Substitutions in a minibinder against a Paenibacillus DNA ligase LigA-related protein

The target was a DNA ligase LigA-related protein from Paenibacillus.

Target sequence: MTSRNDDFLTVATIMQRRRQFLVHSFLYYVLDESFISDGQFNDWCRELIQLQADHPDLCADLPYHELTKNLNTDFSAEAMGIGKSDYPLPIVSAALFTLHQHKKSKTAFKNFAEKYGYGLES

Starting minibinder sequence: SKDAIEFLDVLLDILKELKDDGLFDEAVEEAYELVKKVKKKVEKDPKFKELIAEVLKKFKGMDSDELLENIFDIVETLAAVYRFFEAKEEEDQ

Computed backbone of the complex, before any changes:
């Protein structure tokens, strides 16, 4: 495959790492929930920092650029000033859904989300 | 190859089953339509098919429970790749 295909794979990885940062930051800081190790979260953040440093042209046009562009070695959304209301609805929805499935909850997702204070629409 | 299409069909089956939850019907419907668009383009464009097959390797080895747990992460990754591919096609026009 050409270097063009490498860019698409890089885009896929950037998106995956941006979402991992935002989803697990939301779970940790907003919901007080965590089911990945600090080591795993930090490794994903280090990779994201490196990817964004290496591929500024790719990063600028991808979703969540403004929320993630200043990620540094603190790995802390809270230190970056990302508060509860700053998380986009797709991130909030995905985080609650992922938590619901991880816990293997028998509660309907709507009732599960309401327990955390969310009546979500996408 | 058939592996990419089979994987996308598994995602479509998962998304179809999720429609019953109510609260996220719009998000699940949008995800379903996106995966259908990705599959349709995979069927028509050999370059895109190869690309999606490579992207899907990031999720290789996940069982049904793991795919379900990660469904929105997978779909949004595919969405970003799909949109990036379309933007590059438009630049080449």
């Amino acid at each position: 495959m050409t270097s063009r295909n490498d860019d698409f794979l890089t885009v896929a990885t950037i998106m995956q790492r941006r979402r991992q940062f935002l989803v697990h930051s939301f779970l940790y800081y907003v919901l007080d929930e965590s089911f990945i190790s600090d080591g795993q979260f930090n490794d994903w953040c280090r990779e994201l920092i490196q990817l964004q440093a290496d591929h500024p042209d790719l990063c600028a046009d991808l979703p969540y650029h403004e929320l993630t562009k200043n990620l540094n070695t603190d790995f802390s959304a809270e230190a970056m000033g990302i508060g509860k209301s700053d998380y986009p609805l797709p991130i909030v929805s995905a985080a609650l859904f992922t938590l619901h499935q991880h816990k293997k909850s028998k509660t309907a997702f709507k009732n599960f989300a309401e327990k955390y204070g969310y009546g979500l629409e996408s | 190859s058939k592996d990419a299409i089979e994987f996308l069909d598994v995602l479509l089956d998962i998304l179809k089953e999720l429609k019953d939850d109510g609260l996220f019907d719009e998000a699940v419907e949008e995800a379903y339509e996106l995966v259908k668009k990705v599959k349709k383009k995979v069927e028509k464009d050999p370059k895109f098919k190869e690309l999606i097959a490579e992207v899907l390797k990031k999720f290789k080895g996940m069982d049904s429970d793991e795919l379900l747990e990660n469904i929105f992460d997978i779909v949004e990754t595919l969405a970003a790749v799909y949109r990036f591919f379309e933007a590059k096609e438009e630049e080449d026009q």

All structures and outcomes here came from computational predictions of the interface, and none was confirmed by experiment.

Round 1. Changing binder Glu69 to Pro, in helix 4, ranked worse than the starting design. The glutamate had lain against target Thr98, Gln101 and His102, with a hydrogen bond to His102 and a backbone hydrogen bond to Thr98. Proline kept only the Gln101 contact. Its ring constrains the backbone and removes the amide hydrogen, which probably suited this helical site poorly.

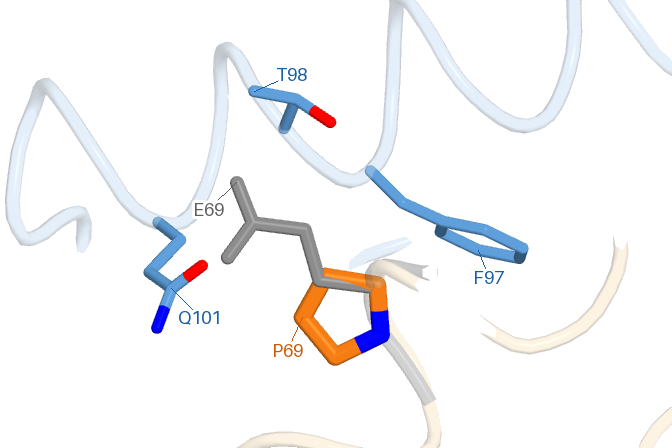
Glu69 to Pro near target Phe97, Thr98 and Gln101, with the old binder laid onto the new pose, the old side chain gray, the new one orange and target residues blue. Dashes in these pictures mark polar contacts in a single prediction; some don't hold up in repeat predictions, and the text doesn't count them.

Round 2. Binder Leu68 to Met with Phe84 to Asp, both in helix 4, was predicted to be severely damaging. Leu68 had touched target Phe97 and Gln101, while Phe84 had nestled among Asp7, Phe8, Val11 and Leu58. No reliable complex emerged. A carboxylate in that largely hydrophobic patch was the likelier culprit, although the substitutions were not separated.

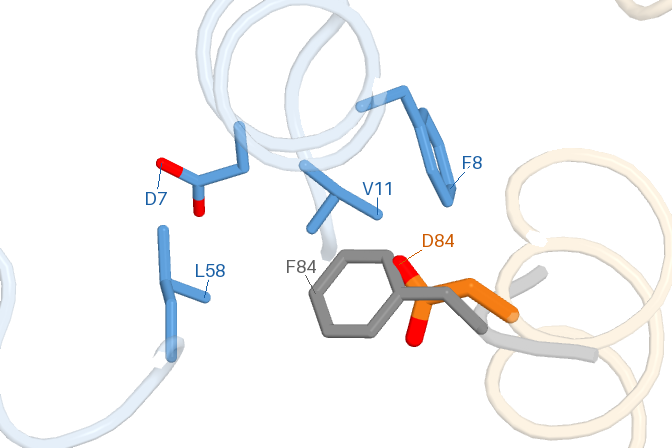
Phe84 to Asp beside target Asp7, Phe8, Val11 and Leu58.

Round 3. A binder carrying Glu54 to Trp, Glu76 to Ile and Lys88 to Leu scored far below the parent and could not be placed with confidence. Glu54 and Lys88 had only grazed the target, but Glu76, in helix 4, had formed a salt bridge with target Arg19 and a hydrogen bond to Tyr64. Isoleucine can make neither, which may explain the drop.

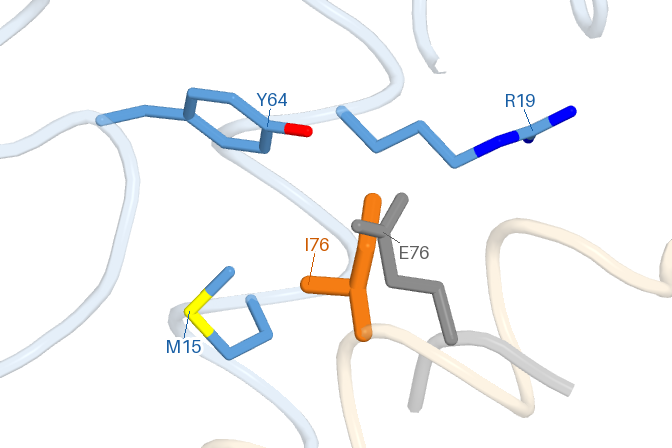
Glu76 to Ile with target Met15, Arg19 and Tyr64.

Round 4. Binder Thr77 to Glu, in helix 4, ranked far worse. The threonine had rested on target Ala12, and the variant gave no trustworthy pose to inspect. Presumably a charged group was costly to bury against an alanine methyl, which offers no polar partner.

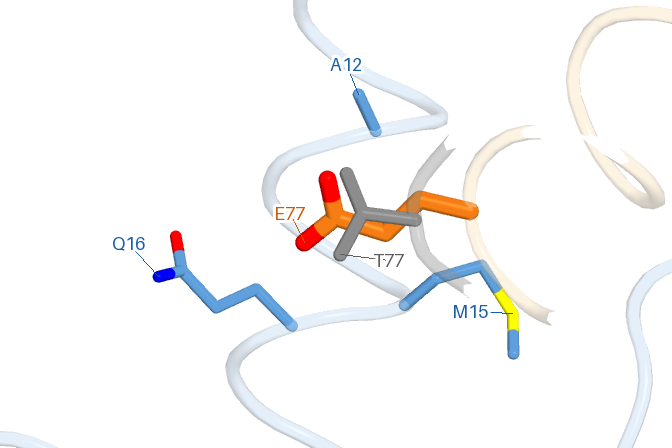
Thr77 to Glu facing target Ala12, Met15 and Gln16.

Round 5. Binder Thr77 to Ile ranked far better and became the parent. Isoleucine kept the contact with target Ala12 and extended to Met15 and Gln16, while the neighbouring binder Glu76 also settled against Met15. Taken with the glutamate result, this suggested a site that rewards nonpolar bulk: isoleucine retains threonine's branched shape but replaces its hydroxyl with a larger hydrocarbon group.

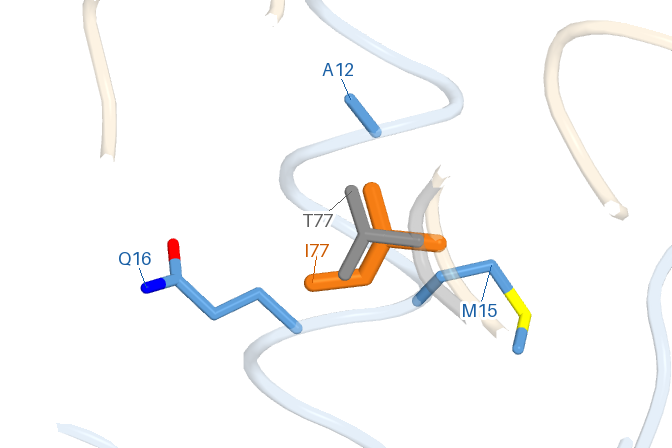
Thr77 to Ile facing target Ala12, Met15 and Gln16.

Round 6. With binder Leu68 to Ile, Glu69 to Arg and Glu76 to Ile, predicted affinity was much lower. Ile68 held target Phe97 but lost Gln101, and Arg69 touched only Gln101, giving up the backbone hydrogen bond to Thr98. Ile76 still met target Met15 and Arg19, without the salt bridge or the bond to Tyr64. Losing polar anchors at both sites plausibly contributed.

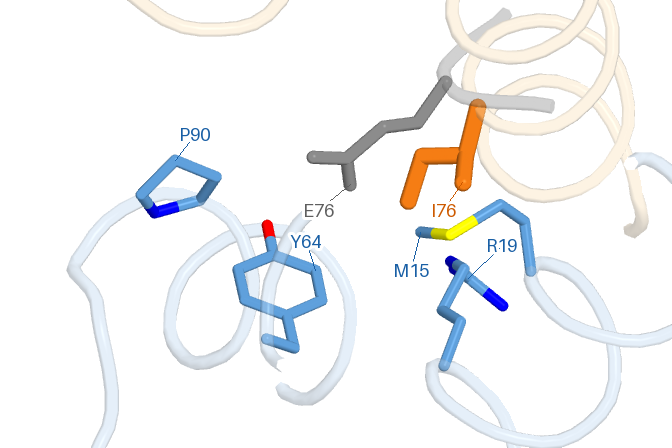
Glu76 to Ile among target Met15, Arg19, Tyr64 and Pro90.

Round 7. Leu23 to Tyr, Glu69 to Asp and Ile71 to Leu made a poorer predicted binder. In a binder loop, Tyr23 reached target Phe109, Lys110, Ala113 and Leu120, where the parent's leucine had no consistent contact. Leu71 stayed on target Phe97. The shorter Asp69 kept the backbone bond to Thr98 but lost Gln101 and His102, perhaps outweighing anything the tyrosine added.

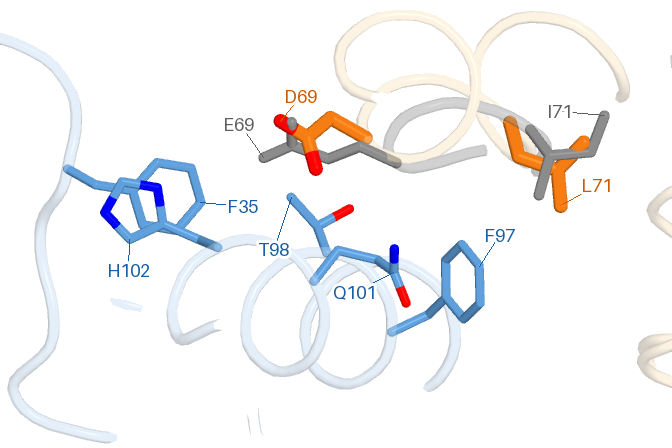
Glu69 to Asp and Ile71 to Leu near target Phe35, Phe97, Thr98, Gln101 and His102.

Round 8. Binder Phe24 to Lys, Glu54 to Pro and Glu76 to Arg together scored far below the parent, leaving no dependable pose. Each was a plausible liability. Lysine put a charge where Phe24 had met target Phe97 and Phe109, proline could have distorted helix 3, and arginine replaced the acidic partner of target Arg19 with a like charge.

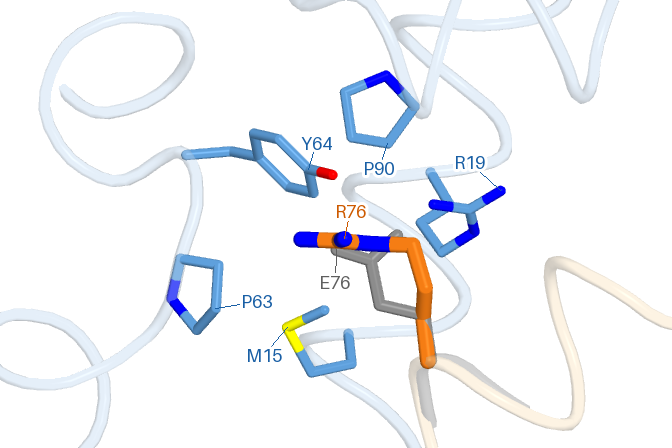
Glu76 to Arg, with the variant laid onto the earlier pose, near target Met15, Arg19, Pro63, Tyr64 and Pro90.

Round 9. Binder Glu69 to Lys was predicted to be tolerated, ranking about level with the parent, which was retained. Lysine preserved the contacts with target Thr98, Gln101 and His102, including the backbone hydrogen bond, and added Phe35. Since reversing the charge made little difference, reach and backbone geometry seemed to matter more here.

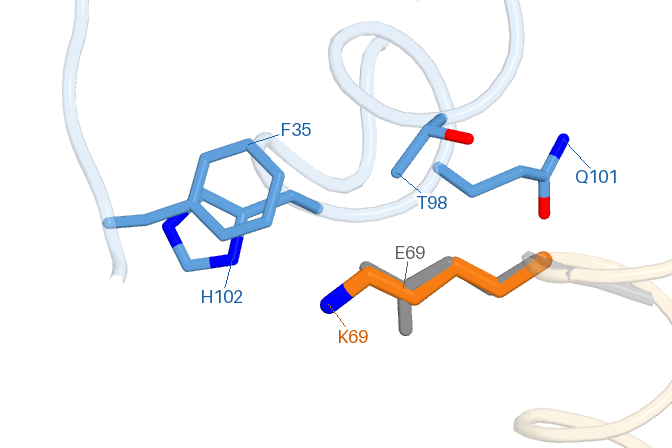
Glu69 to Lys beside target Phe35, Thr98, Gln101 and His102.

Round 10. Pairing binder Glu69 to Lys with Ala80 to Thr was predicted to be advantageous, and both were carried forward. Lys69 again kept the backbone bond to target Thr98, and Thr80, in helix 4, lay against Met15 as alanine had. Elsewhere, binder Asp73 gained contact with target Arg19, and binder Lys88 with Phe8. Because the lysine alone had been neutral, the gain pointed to threonine, at least in this pairing, perhaps through a snugger fit against Met15.

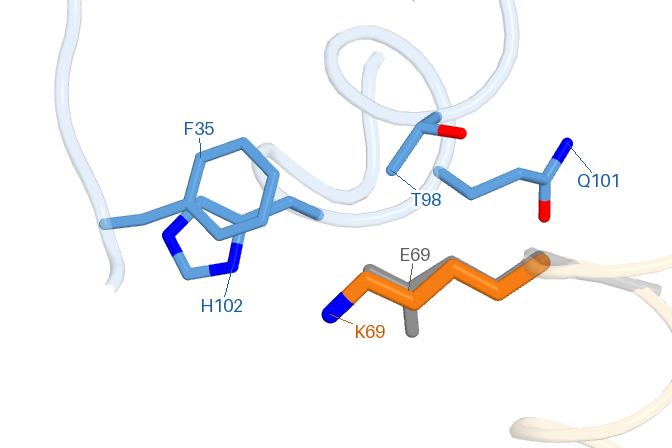
Glu69 to Lys with target Phe35, Thr98, Gln101 and His102.

Round 11. Binder Ile71 to Val, in helix 4, left predicted affinity essentially unchanged and was not kept. Both side chains only brushed target Phe97, so trimming a methyl group probably cost little. A new hydrogen bond from binder Lys69 to target His102 brought no evident benefit.

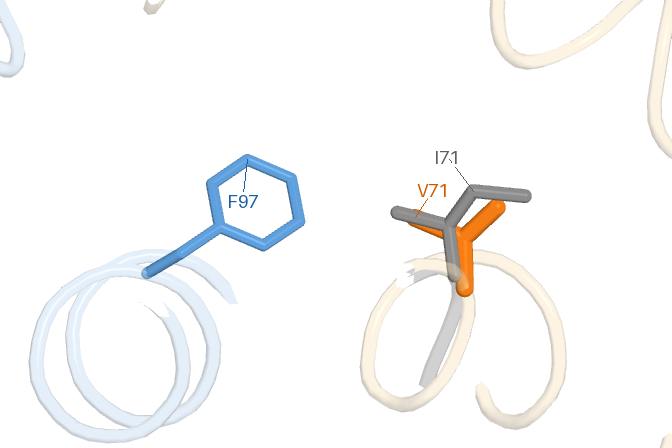
Ile71 to Val next to target Phe97.

Round 12. Binder Lys47 to Glu, in helix 3, scored level with the parent and was not adopted. The lysine had made no lasting contact, whereas glutamate formed a salt bridge with target Arg4. Other contacts shifted in both directions, and the cost of removing water from the charges may have offset their attraction.

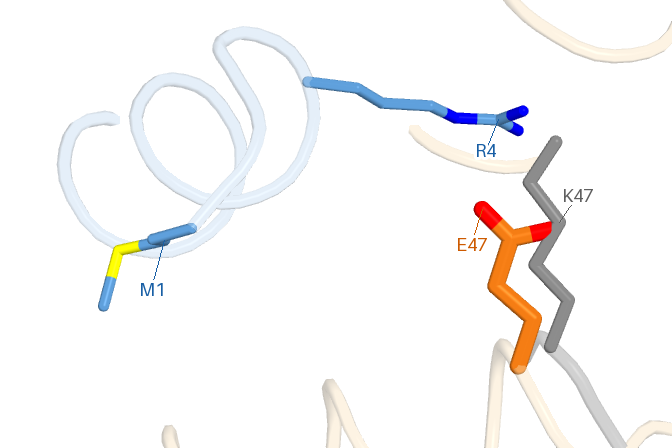
Lys47 to Glu near target Met1 and Arg4.

Round 13. Binder Leu51 to Val, Glu76 to Arg and Val81 to Leu ranked far worse. Val51 remained on target Phe8, and Leu81 added Phe8 and Val11 to the existing Ala12 contact. Arg76 lay against target Arg19, with the salt bridge and the Met15 and Tyr64 contacts gone. Charge repulsion was the most obvious explanation, though crowding by Leu81 could not be excluded.

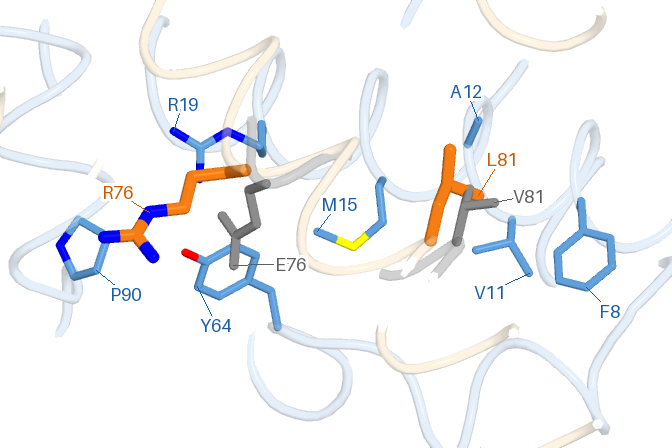
Glu76 to Arg and Val81 to Leu with target Phe8, Val11, Ala12, Met15, Arg19 and Tyr64.

Round 14. Binder Val55 to Ile, in helix 3, was predicted to be tolerated without gain, so the parent stood. Either residue sat against target Ala12. Unlike isoleucine at position 77, the larger side chain found no additional partner.

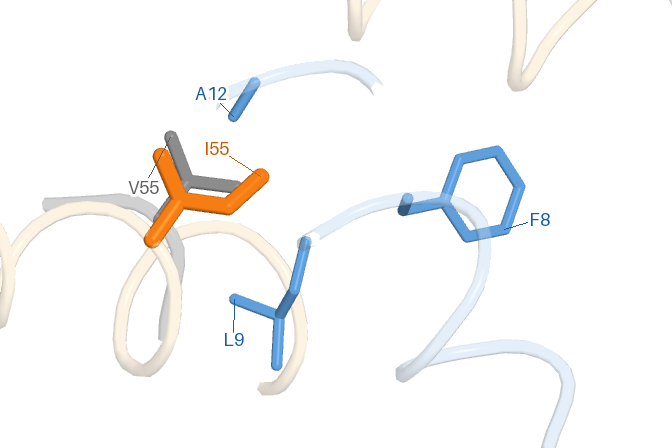
Val55 to Ile beside target Phe8, Leu9 and Ala12.

Round 15. Binder Glu76 to Leu, Arg83 to Glu and Phe84 to Leu, all in helix 4, gave much lower predicted affinity. Leu76 still touched target Met15, Arg19 and Tyr64 but lacked glutamate's polar bonds. Leu84 kept target Phe8 and Val11 while losing Asp7 and Leu58, and Glu83 gave up only a marginal contact with Pro63. The changes at 76 and 84 therefore seemed the likelier causes.

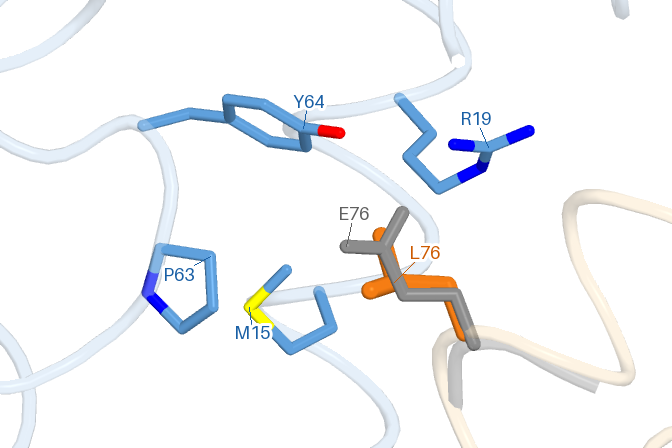
Glu76 to Leu among target Met15, Arg19, Pro63 and Tyr64.

Round 16. Phe24 to Leu, Lys60 to Glu and Leu68 to Val produced a better predicted binder, which became the parent. Leu24, in helix 2, retained target Phe109 and traded Ser93 for Phe97. Val68 kept target Phe97 and Gln101, binder loop position 60 made no stable contact either way, and binder Lys69 gained a hydrogen bond to His102. Smaller hydrophobic residues may have fitted better around Phe97, but no substitution was isolated.

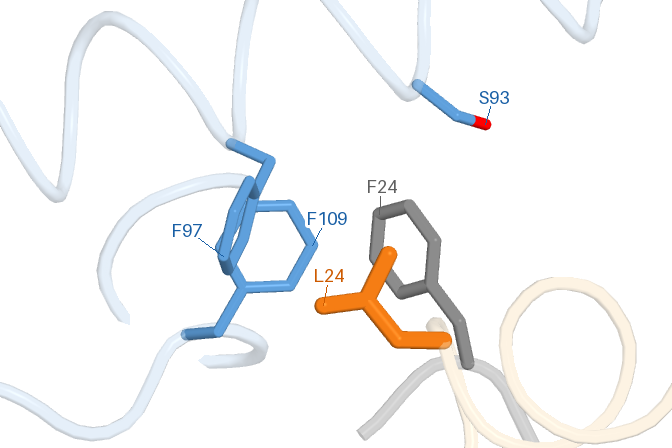
Phe24 to Leu near target Ser93, Phe97 and Phe109.

Round 17. Binder Leu12 to Glu, Leu23 to Ala and Asp92 to Asn ranked about the same as the parent and were left behind. Position 12, in helix 1, did not engage the target. Ala23 loosened the contact with target Phe109, and Asn92 lost the salt bridge to Arg4, again suggesting that pairing with this arginine contributed little.

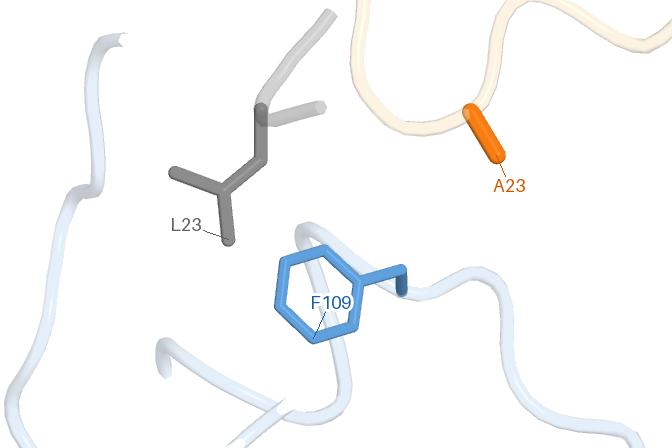
Leu23 to Ala beside target Phe109, with the old binder laid onto the new pose.

Round 18. Binder Glu26 to Lys with Lys40 to Glu scored on a par with the parent, which stayed in place. Neither helix 2 position held a contact with the target before or after, and the swap preserved net charge, consistent with the neutral result.

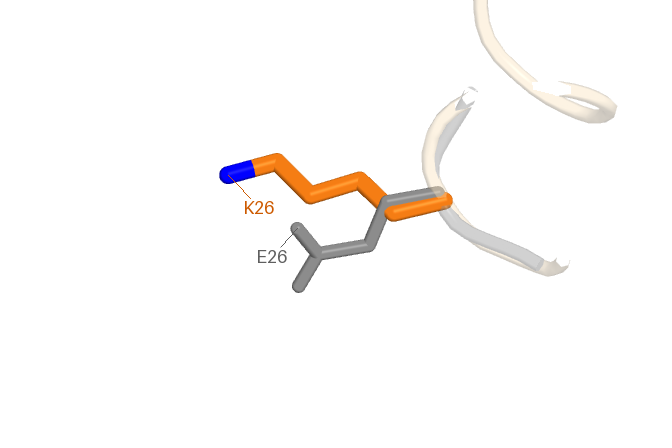
Glu26 to Lys, with no target residue close enough to be drawn.

The best design came from round 16 and ranked far better than the start, with a confidently predicted interface. It carried Phe24 to Leu, Lys60 to Glu, Leu68 to Val, Glu69 to Lys, Thr77 to Ile and Ala80 to Thr.

Final minibinder sequence: SKDAIEFLDVLLDILKELKDDGLLDEAVEEAYELVKKVKKKVEKDPKFKELIAEVLKKFEGMDSDELVKNIFDIVEILATVYRFFEAKEEEDQ

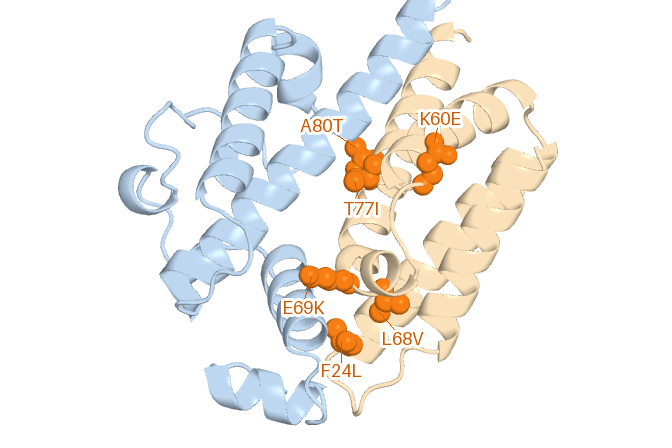
The whole final complex, with the target pale blue, the binder pale orange and side chains that differ from the start as orange spheres.

The predictions favored an interface carried mainly by binder helix 4. The clearest preference was for nonpolar isoleucine at 77, against target Ala12, Met15 and Gln16, with threonine at 80 also apparently helpful beside Met15. Binder Val81, Phe84 and Phe85 continued this hydrophobic face over target Phe8, Val11 and Ala12, supported by Leu51 and Val55. An aromatic ring at 84 and glutamate at 76, bonded to target Arg19 and Tyr64, both looked worth keeping: every variant replacing either ranked far worse, although neither was changed alone.

Around target Phe97 and Phe109, the predictions favored modest aliphatic side chains, with Leu24 and Val68 introduced together. Binder position 69 accepted glutamate or lysine, both of which kept the backbone bond to target Thr98 and reached Gln101 and His102. The predictions argued against proline at 69 and glutamate at 77 and, less directly, against charges at 24 or 84 and basic or hydrophobic residues at 76. Salt bridges to target Arg4 offered little predicted advantage.